The surface this binder covers is a patch of β-strands, rich in aromatic and aliphatic side chains and edged by polar loops. It belongs to a DUF2577 domain-containing protein from Bacillota.

Target sequence: MSDANGLVETLKRAAIEAVDAKKPVCIYFGNVISASPLQINVEQKMTLGEKQLVLSRNVTDFKTMVTVDWATQSSLETHTHTVKGRDNSGDGIDLTTGEEDLAHTHRIRGKKEITVHNGLAVGDEVILFRQQEGQKFIVWDRIGK

The starting design is a helical minibinder of 63 residues: SEKMTKEEFKELFMRYADEMFEDVKDLLKEYLGIDSKEALEQLQRRTAEALANHPAFQKLFIN

Predicted starting complex, target first:
């Protein structure tokens, strides 16, 4: 028992551990079916909730710094602008500038903090990574339309 | 304006793969054990292949 059977059992355990250590990473495609709470259906076989998902920055809202040097110009040609925003009551507003005959330039320059709204929405298709039989799916990025 | 072959797409993907994977690289290491350059490159090549065969990308290719 302890001589031959012990060695055989040890080799069998080592072989099992070696196989488990080499579980491949698998690539999946999924569709967002709910944004809050986040739910992704993977290949029409399973629905993943937030407990199984790990999001890359690419599929989240995040803040970053950008350098901007924007100029608008009302040339000697006539044009209008529409500005979207909210008033003090939180209501959406659309403002359209009047027709103008003279050019002027506005510049916005410098480093600005922006929020990139890359969070997932219902209907987005995503690519995911998981180790075979692993518990977590990494959501890398959305697929183009 | 001109379409490409799937092999050209995969080559282009691999040219920029490290940049595209930068935001997921630490997650791949932490959760999936991808901790060598060779393992990462293999995953990147398999990803390029998977994307090249995905319906959303077929309009890019010469057929």
């Amino acid at each position: 028992m302890s001589d031959a059977n012990g060695l055989v059992e040890t080799l069998k355990r080592a072989a099992i551990e070696a196989v488990d250590a080499k579980k491949p990473v698998c690539i999946y495609f999924g569709n967002v079916i709910s944004a809050s709470p986040l739910q992704i259906n993977v290949e029409q076989k399973m629905t993943l909730g937030e407990k199984q998902l790990v999001l890359s920055r690419n599929v989240t809202d995040f803040k970053t710094m950008v350098t901007v040097d924007w100029a608008t110009q009302s040339s000697l040609e006539t044009h209008t602008h529409t500005v979207k925003g909210r008033d003090n009551s939180g209501d959406g507003i659309d403002l359209t500038t009047g027709e103008e005959d003279l050019a002027h330039t506005h510049r916005i320059r410098g480093k600005k903090e922006i929020t990139v709204h890359n969070g997932l929405a219902v209907g987005d298709e995503v690519i995911l990574f998981r180790q075979q039989e692993g518990q977590k799916f990494i959501v890398w990025d959305r697929i183009g339309k | 304006s001109e379409k490409m072959t799937k092999e050209e797409f995969k080559e282009l993907f691999m040219r920029y793969a490290d940049e595209m994977f930068e935001d997921v690289k630490d997650l791949l290491k932490e959760y999936l054990g991808i901790d060598s350059k060779e393992a990462l490159e293999q995953l990147q090549r398999r990803t390029a292949e998977a994307l090249a065969n995905h319906p959303a990308f077929q309009k890019l290719f010469i057929n």

Every structure and every effect on binding described here comes from a computer prediction, and none is measured.

Each mutant is made from the incumbent, the best design so far, and replaces it only if predicted to bind better. Target residues are always marked as such; all others are the binder's. Swaps come in pairs, so an outcome belongs to the pair.

## Mutant 1

Leu28 in helix 2 rests on target Phe129, and Leu43 in helix 3 on target Val25, Ile27 and Phe129. Where does L28F/L43W land relative to the incumbent?

Result: Far below it in predicted binding, with no reliable placement on the target. Two larger rings may overcrowd the space around target Phe129.

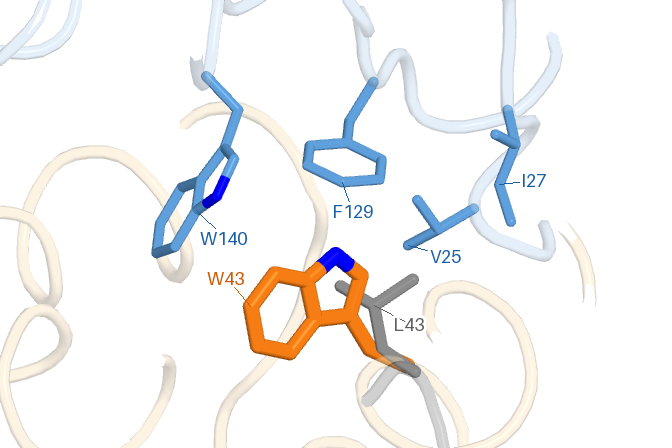
L43W beside target Val25, Ile27, Phe129 and Trp140, with the old side chain gray, the new one orange and target residues blue. Each close-up shows one of several predicted models, with close polar atoms joined by dashes; a bond that most other predictions lack is treated as absent in the text.

## Mutant 2

Phe21 in helix 1 lies against target Phe129 and Trp140, while Asp23 in the following loop meets target Arg57. Is F21V/D23E an upgrade?

Result: No, a large predicted downgrade, and the binding mode is uncertain. Glutamate keeps the charge, so losing the ring is the likelier culprit.

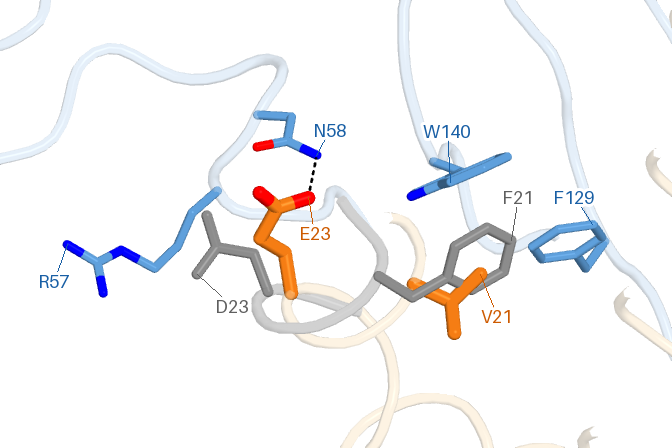
F21V/D23E with target Arg57, Asn58, Phe129 and Trp140.

## Mutant 3

Phe21 touches target Phe129 and Trp140; Ala50 in helix 3 touches target Ile27 and Phe29. Would F21G/A50L be expected to bind less well than the incumbent?

Result: Yes, much weaker binding is predicted. No convincing complex emerges. Glycine probably leaves a cavity and loosens the helix, while leucine may not fit where alanine does.

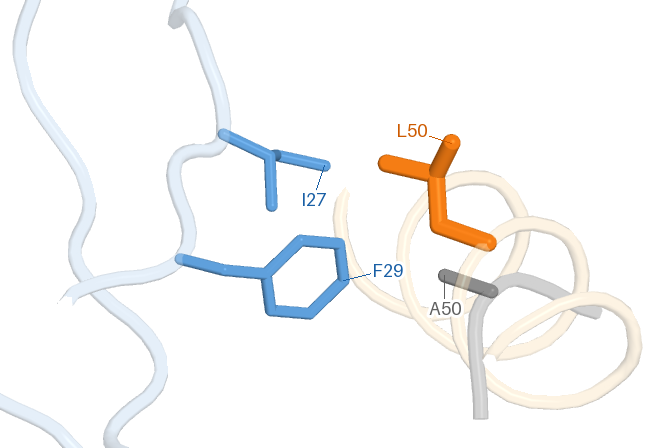
A50L next to target Ile27 and Phe29.

## Mutant 4

F21Y/A56E adds a hydroxyl to the ring facing target Phe129 and Trp140, and replaces a helix 4 alanine that grazes target Ile143. How would you characterise its effect?

Result: Unfavourable: predicted binding suffers greatly, and the binder's position is unresolved. Burying a hydroxyl could be costly, as could bringing a charge near target Ile143.

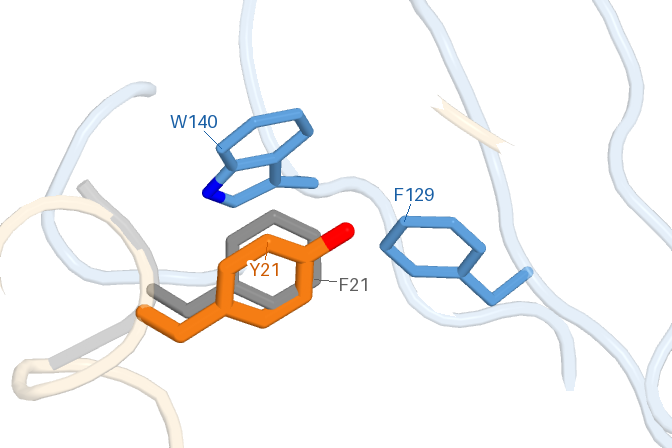
F21Y laid onto the earlier design's pose, with target Phe129 and Trp140.

## Mutant 5

F21W/I34V enlarges the ring on target Phe129 and Trp140 and shortens a loop residue resting on target Val25. Is it favourable or unfavourable?

Result: Unfavourable, by prediction. Trp21 keeps both aromatic partners and His54 gains contact with target Ile143, but Val34 only brushes target Val25. Thinner packing there, or an awkward fit of the bigger ring, may be responsible.

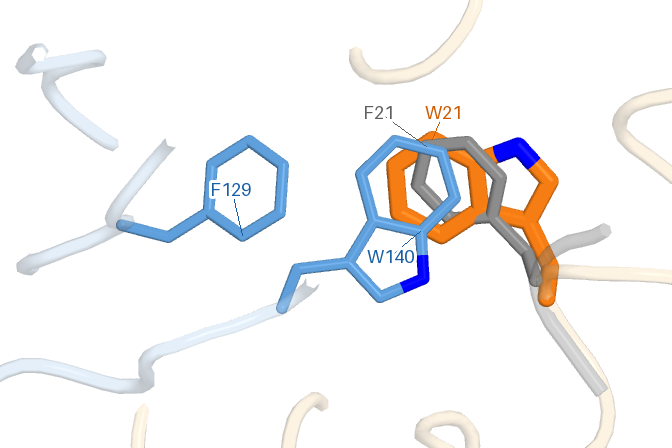
F21W against target Phe129 and Trp140.

## Mutant 6

Asp23 contacts target Arg57. His54, in the loop after helix 3, leans on target Phe29 and hydrogen-bonds to target Glu125. Judged by predicted binding, is D23Q/H54G worth synthesizing?

Result: No, it is predicted to bind far worse, and no trustworthy arrangement is found. Removing a charge complementary to the arginine and a whole ring plausibly weakens two separate parts of the interface.

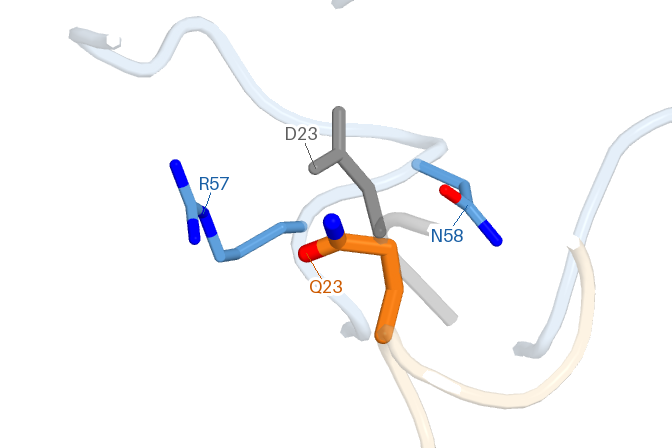
D23Q near target Arg57 and Asn58.

## Mutant 7

In helix 3, Arg46 hydrogen-bonds to the backbone of target Val25, and Thr47 sits against target Phe129 and Trp140. Where does R46L/T47W land relative to the incumbent?

Result: Far below it in the prediction, without a dependable docking. Leucine's side chain cannot make that hydrogen bond, and tryptophan is probably too large for the threonine's space.

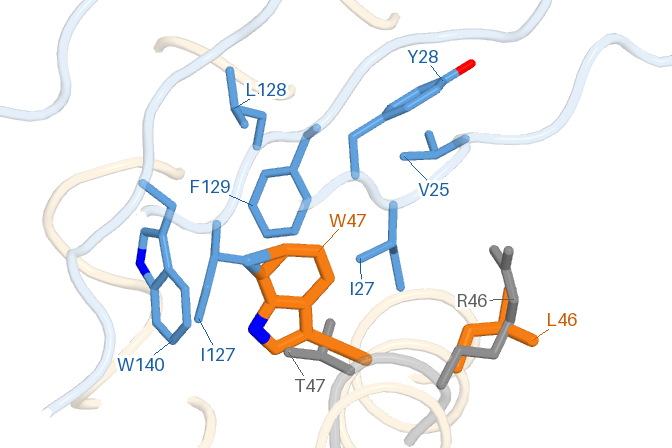
R46L/T47W among target residues including Val25, Ile27, Phe129 and Trp140.

## Mutant 8

Phe13 in helix 1 touches target Trp140, and Leu27 in helix 2 covers target Val54, Ser56 and Ile138. Is F13I/L27T an upgrade?

Result: No, a predicted downgrade, with contacts too uncertain to read. Both replacements are smaller and β-branched, which may cost reach and helix stability.

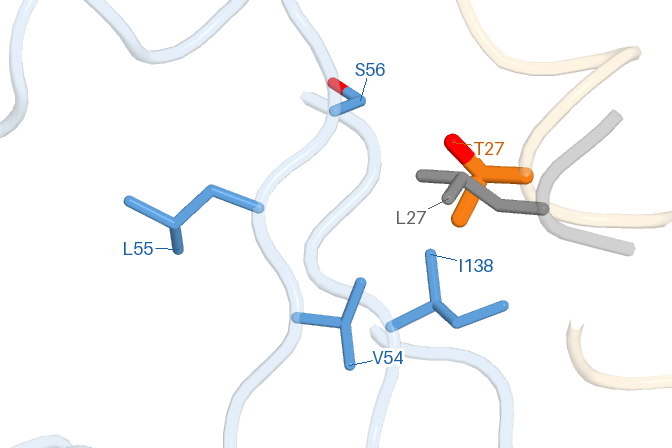
L27T with target Val54, Leu55, Ser56 and Ile138.

## Mutant 9

Along helix 2, Leu28 meets target Phe129, and Tyr31 meets target Val54 and Lys136. Would L28D/Y31K be expected to bind less well than the incumbent?

Result: Yes, far weaker binding is predicted, and the binder finds no clear seat. Aspartate would face a nonpolar ring and lysine another positive charge, both likely poor matches.

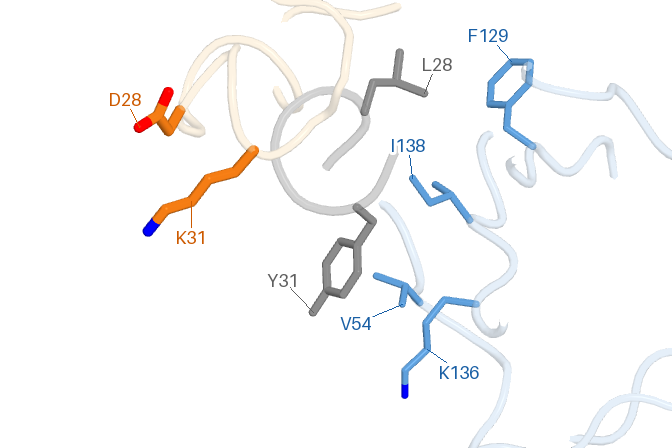
L28D/Y31K laid onto the earlier design's pose, with target Val54, Phe129, Lys136 and Ile138.

## Mutant 10

Val24, in the loop after helix 1, touches target Ser56 and Trp140; His54 engages target Phe29 and Glu125. How would you characterise the effect of V24A/H54S?

Result: Unfavourable: modelled binding suffers. The geometry is unreliable, but both new side chains may simply be too short to reach the old partners.

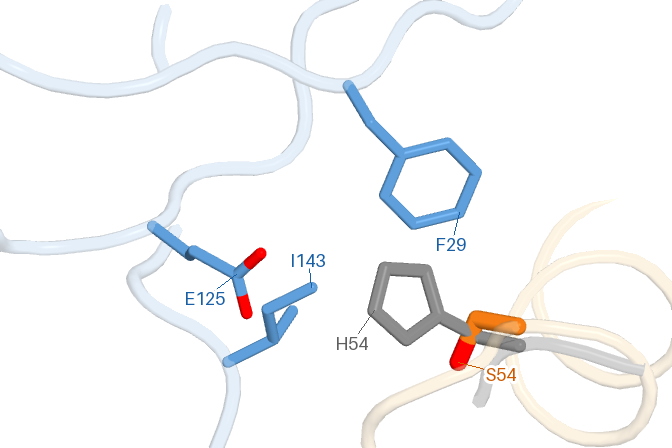
H54S near target Phe29, Glu125 and Ile143.

## Mutant 11

V24Y/Y31V puts a ring where valine meets target Ser56 and Trp140, and removes one from against target Val54 and Lys136. Is that favourable or unfavourable?

Result: Unfavourable for computed binding. Tyr24 keeps the valine's partners, while Val31 reaches only target Ile138. Leu32 gains a backbone hydrogen bond to target Gln131, but Met20 loses its own to target Trp140. Phe13 also leaves that tryptophan, and Leu27 leaves target Ser56. The losses seem to outweigh the gains.

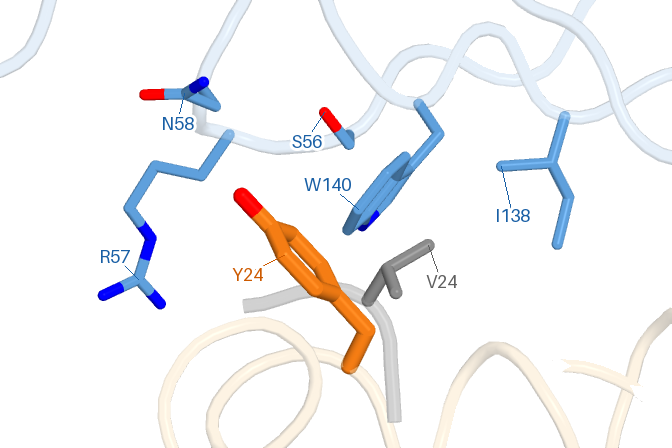
V24Y with target Ser56, Arg57, Asn58, Ile138 and Trp140.

## Mutant 12

Arg15 in helix 1 has no lasting contact with the target, whereas Val24 lies against target Ser56 and Trp140. Judged by predicted binding, is R15A/V24D worth synthesizing?

Result: Yes, likely worth it: predicted binding improves, and both swaps pass into the new incumbent. Ala15 stays out of contact, while Asp24 hydrogen-bonds to target Trp140. Asp23 gains a salt bridge with target Arg57, Tyr31 reaches target Ile138, and Leu32 adds a backbone hydrogen bond to target Gln131.

In exchange, Met20 loses its backbone hydrogen bond to target Trp140, Leu27 leaves target Ile138, and Leu28 leaves target Phe129. Tryptophan has a ring NH as well as a greasy face, so a polar neighbour may suit it, although Ala15 could also contribute.

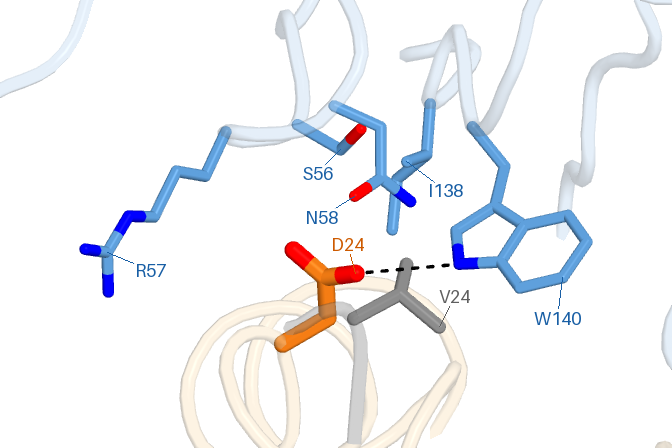
V24D with target Ser56, Arg57, Asn58, Ile138 and Trp140.

## Mutant 13

Asp23 now pairs with target Arg57, and Leu51 in helix 3 covers target Phe29 and Ile127. Where does D23L/L51I land relative to the incumbent?

Result: Far below it, as modelled. Leu23 lies instead on target Phe129, Ile138 and Trp140, and Ile51 keeps only target Ile127. Arg46 picks up target Ile27, while His54 loses its bond to target Glu125. The leucine may draw its loop out of position, sacrificing the salt bridge; new hydrophobic contacts do not guarantee a gain.

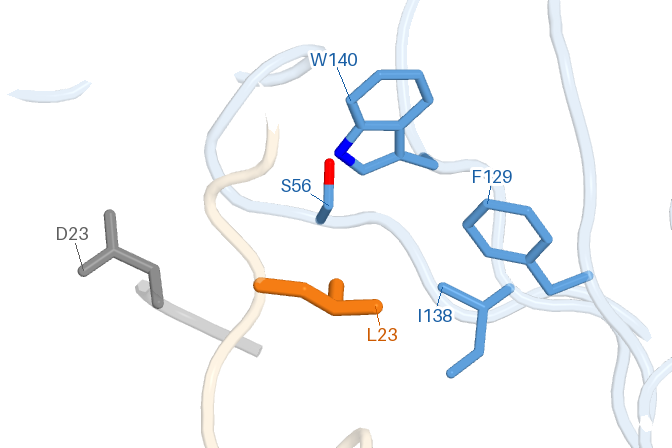
D23L with target Ser56, Phe129, Ile138 and Trp140, the old binder laid onto the new pose.

## Mutant 14

Leu27 touches target Val54 and Ser56, and Leu51 touches target Phe29 and Ile127. Is L27S/L51Q an upgrade?

Result: No, a steep predicted downgrade that leaves the complex ill-defined. Polar side chains probably cover these largely nonpolar spots poorly.

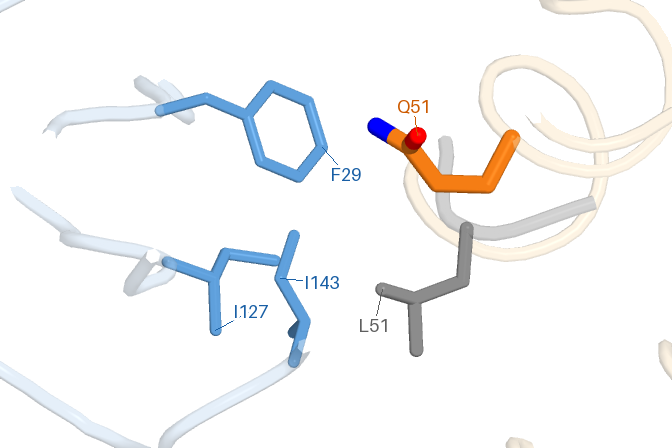
L51Q laid onto the earlier design's pose, with target Phe29, Ile127 and Ile143.

## Mutant 15

Leu27 rests on target Val54 and Ser56. His54 touches target Phe29 and Ile143 and hydrogen-bonds to target Glu125. Would L27I/H54I be expected to bind less well than the incumbent?

Result: Yes, much weaker binding is predicted. Both isoleucines keep the old packing partners, and the binder's Ile27 adds target Ile138, but the bond to target Glu125 disappears. Asp24 meets target Ser56 and trades its hydrogen bond with target Trp140 for one to the backbone of target Arg57. These modest shifts do not readily explain so large a drop.

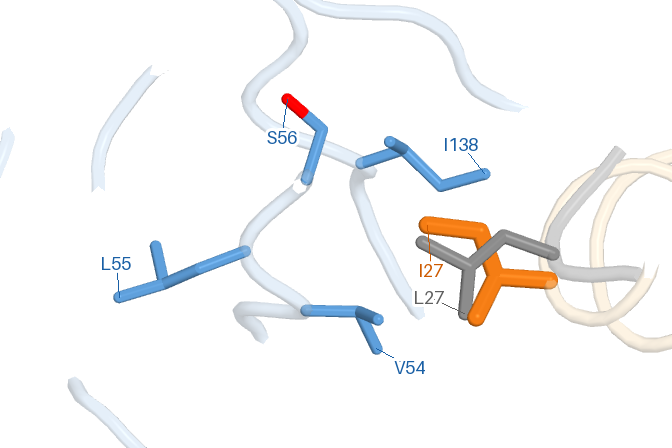
L27I beside target Val54, Leu55, Ser56 and Ile138.

## Mutant 16

Asp24 hydrogen-bonds to target Trp140, and Arg46 to the backbone of target Val25. How would you characterise the effect of D24N/R46Q?

Result: Favourable: predicted binding improves, and this mutant becomes the incumbent. Asn24 nestles against target Ser56 and Trp140 and hydrogen-bonds to the backbone of target Arg57. Gln46 preserves the bond to target Val25 and adds contact with target Ile27.

Leu28 now touches target Trp140 and Met20 no longer does; Leu43 leaves target Ile27, and His54 loses its bond to target Glu125. Neutral amides may supply hydrogen bonds at a lower cost of burial than charged groups, though neither swap is tested alone.

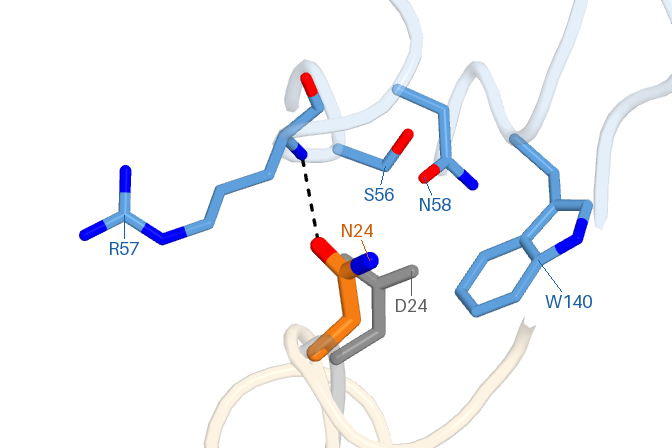
D24N with target Ser56, Arg57, Asn58 and Trp140.

## Mutant 17

Asn24 engages target Ser56, Trp140 and the Arg57 backbone, while Leu27 touches target Ser56. Is N24A/L27Y favourable or unfavourable?

Result: Strongly unfavourable in the prediction, with no credible bound structure. Alanine gives up the amide's hydrogen bonding, and tyrosine may crowd the neighbouring target loop.

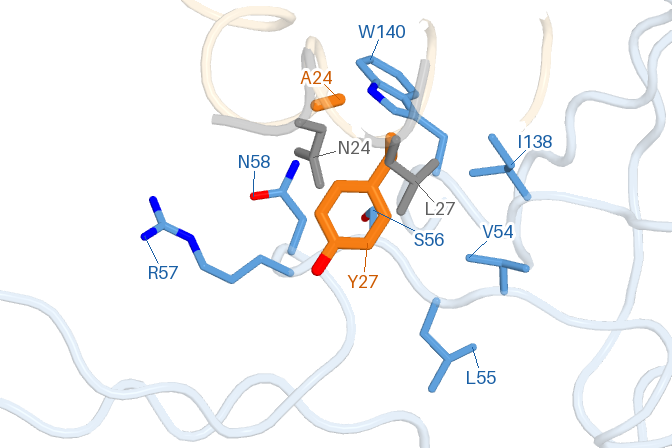
N24A/L27Y among target residues including Val54, Ser56, Arg57 and Trp140.

## What this target wants

The best design is mutant 16, which carries R15A/V24N/R46Q relative to the start and is predicted to bind far better than it.

Final sequence: SEKMTKEEFKELFMAYADEMFEDNKDLLKEYLGIDSKEALEQLQRQTAEALANHPAFQKLFIN

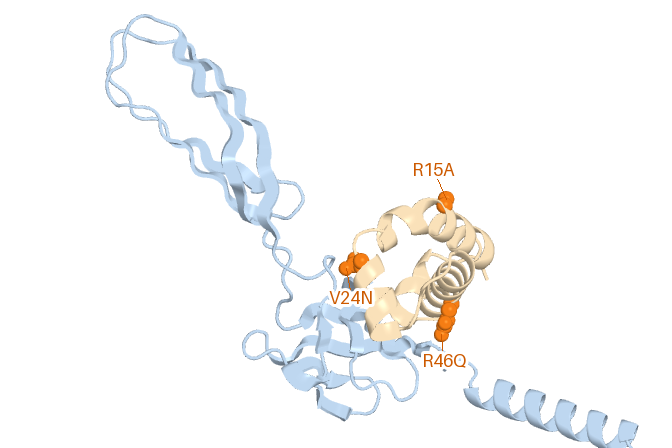
The final complex, with the target pale blue, the binder pale orange and side chains that differ from the start as orange spheres.

The predictions favour a closely fitted hydrophobic core. Phe21, Leu28, Leu32, Leu43 and Thr47 cover the area around target Phe129 and Trp140. Ala50, Leu51, His54 and Phe57 extend across target Ile27, Phe29, Ile127 and Ile143, while Leu27 and Tyr31 hold the side near target Val54 and Ser56. Keep phenylalanine at 21, leucine at 27 and 51, tyrosine at 31 and histidine at 54: every mutant that replaces one fares worse, though always with a second swap. The histidine's bond to target Glu125 appears dispensable.

Around that core, the predictions favour hydrogen-bonding side chains at 24 and 46, best of all asparagine and glutamine together, each reaching the target's backbone. They also favour keeping Asp23 beside target Arg57. In the final model, target Lys22 makes a backbone hydrogen bond with Gly33 and a salt bridge with Asp35, though no swap tests either.

The changes to avoid, as far as paired swaps can show, are extra bulk on the contact face of helix 3, polar or charged replacements for the interface leucines, and trimming positions 24 or 54 to very small residues.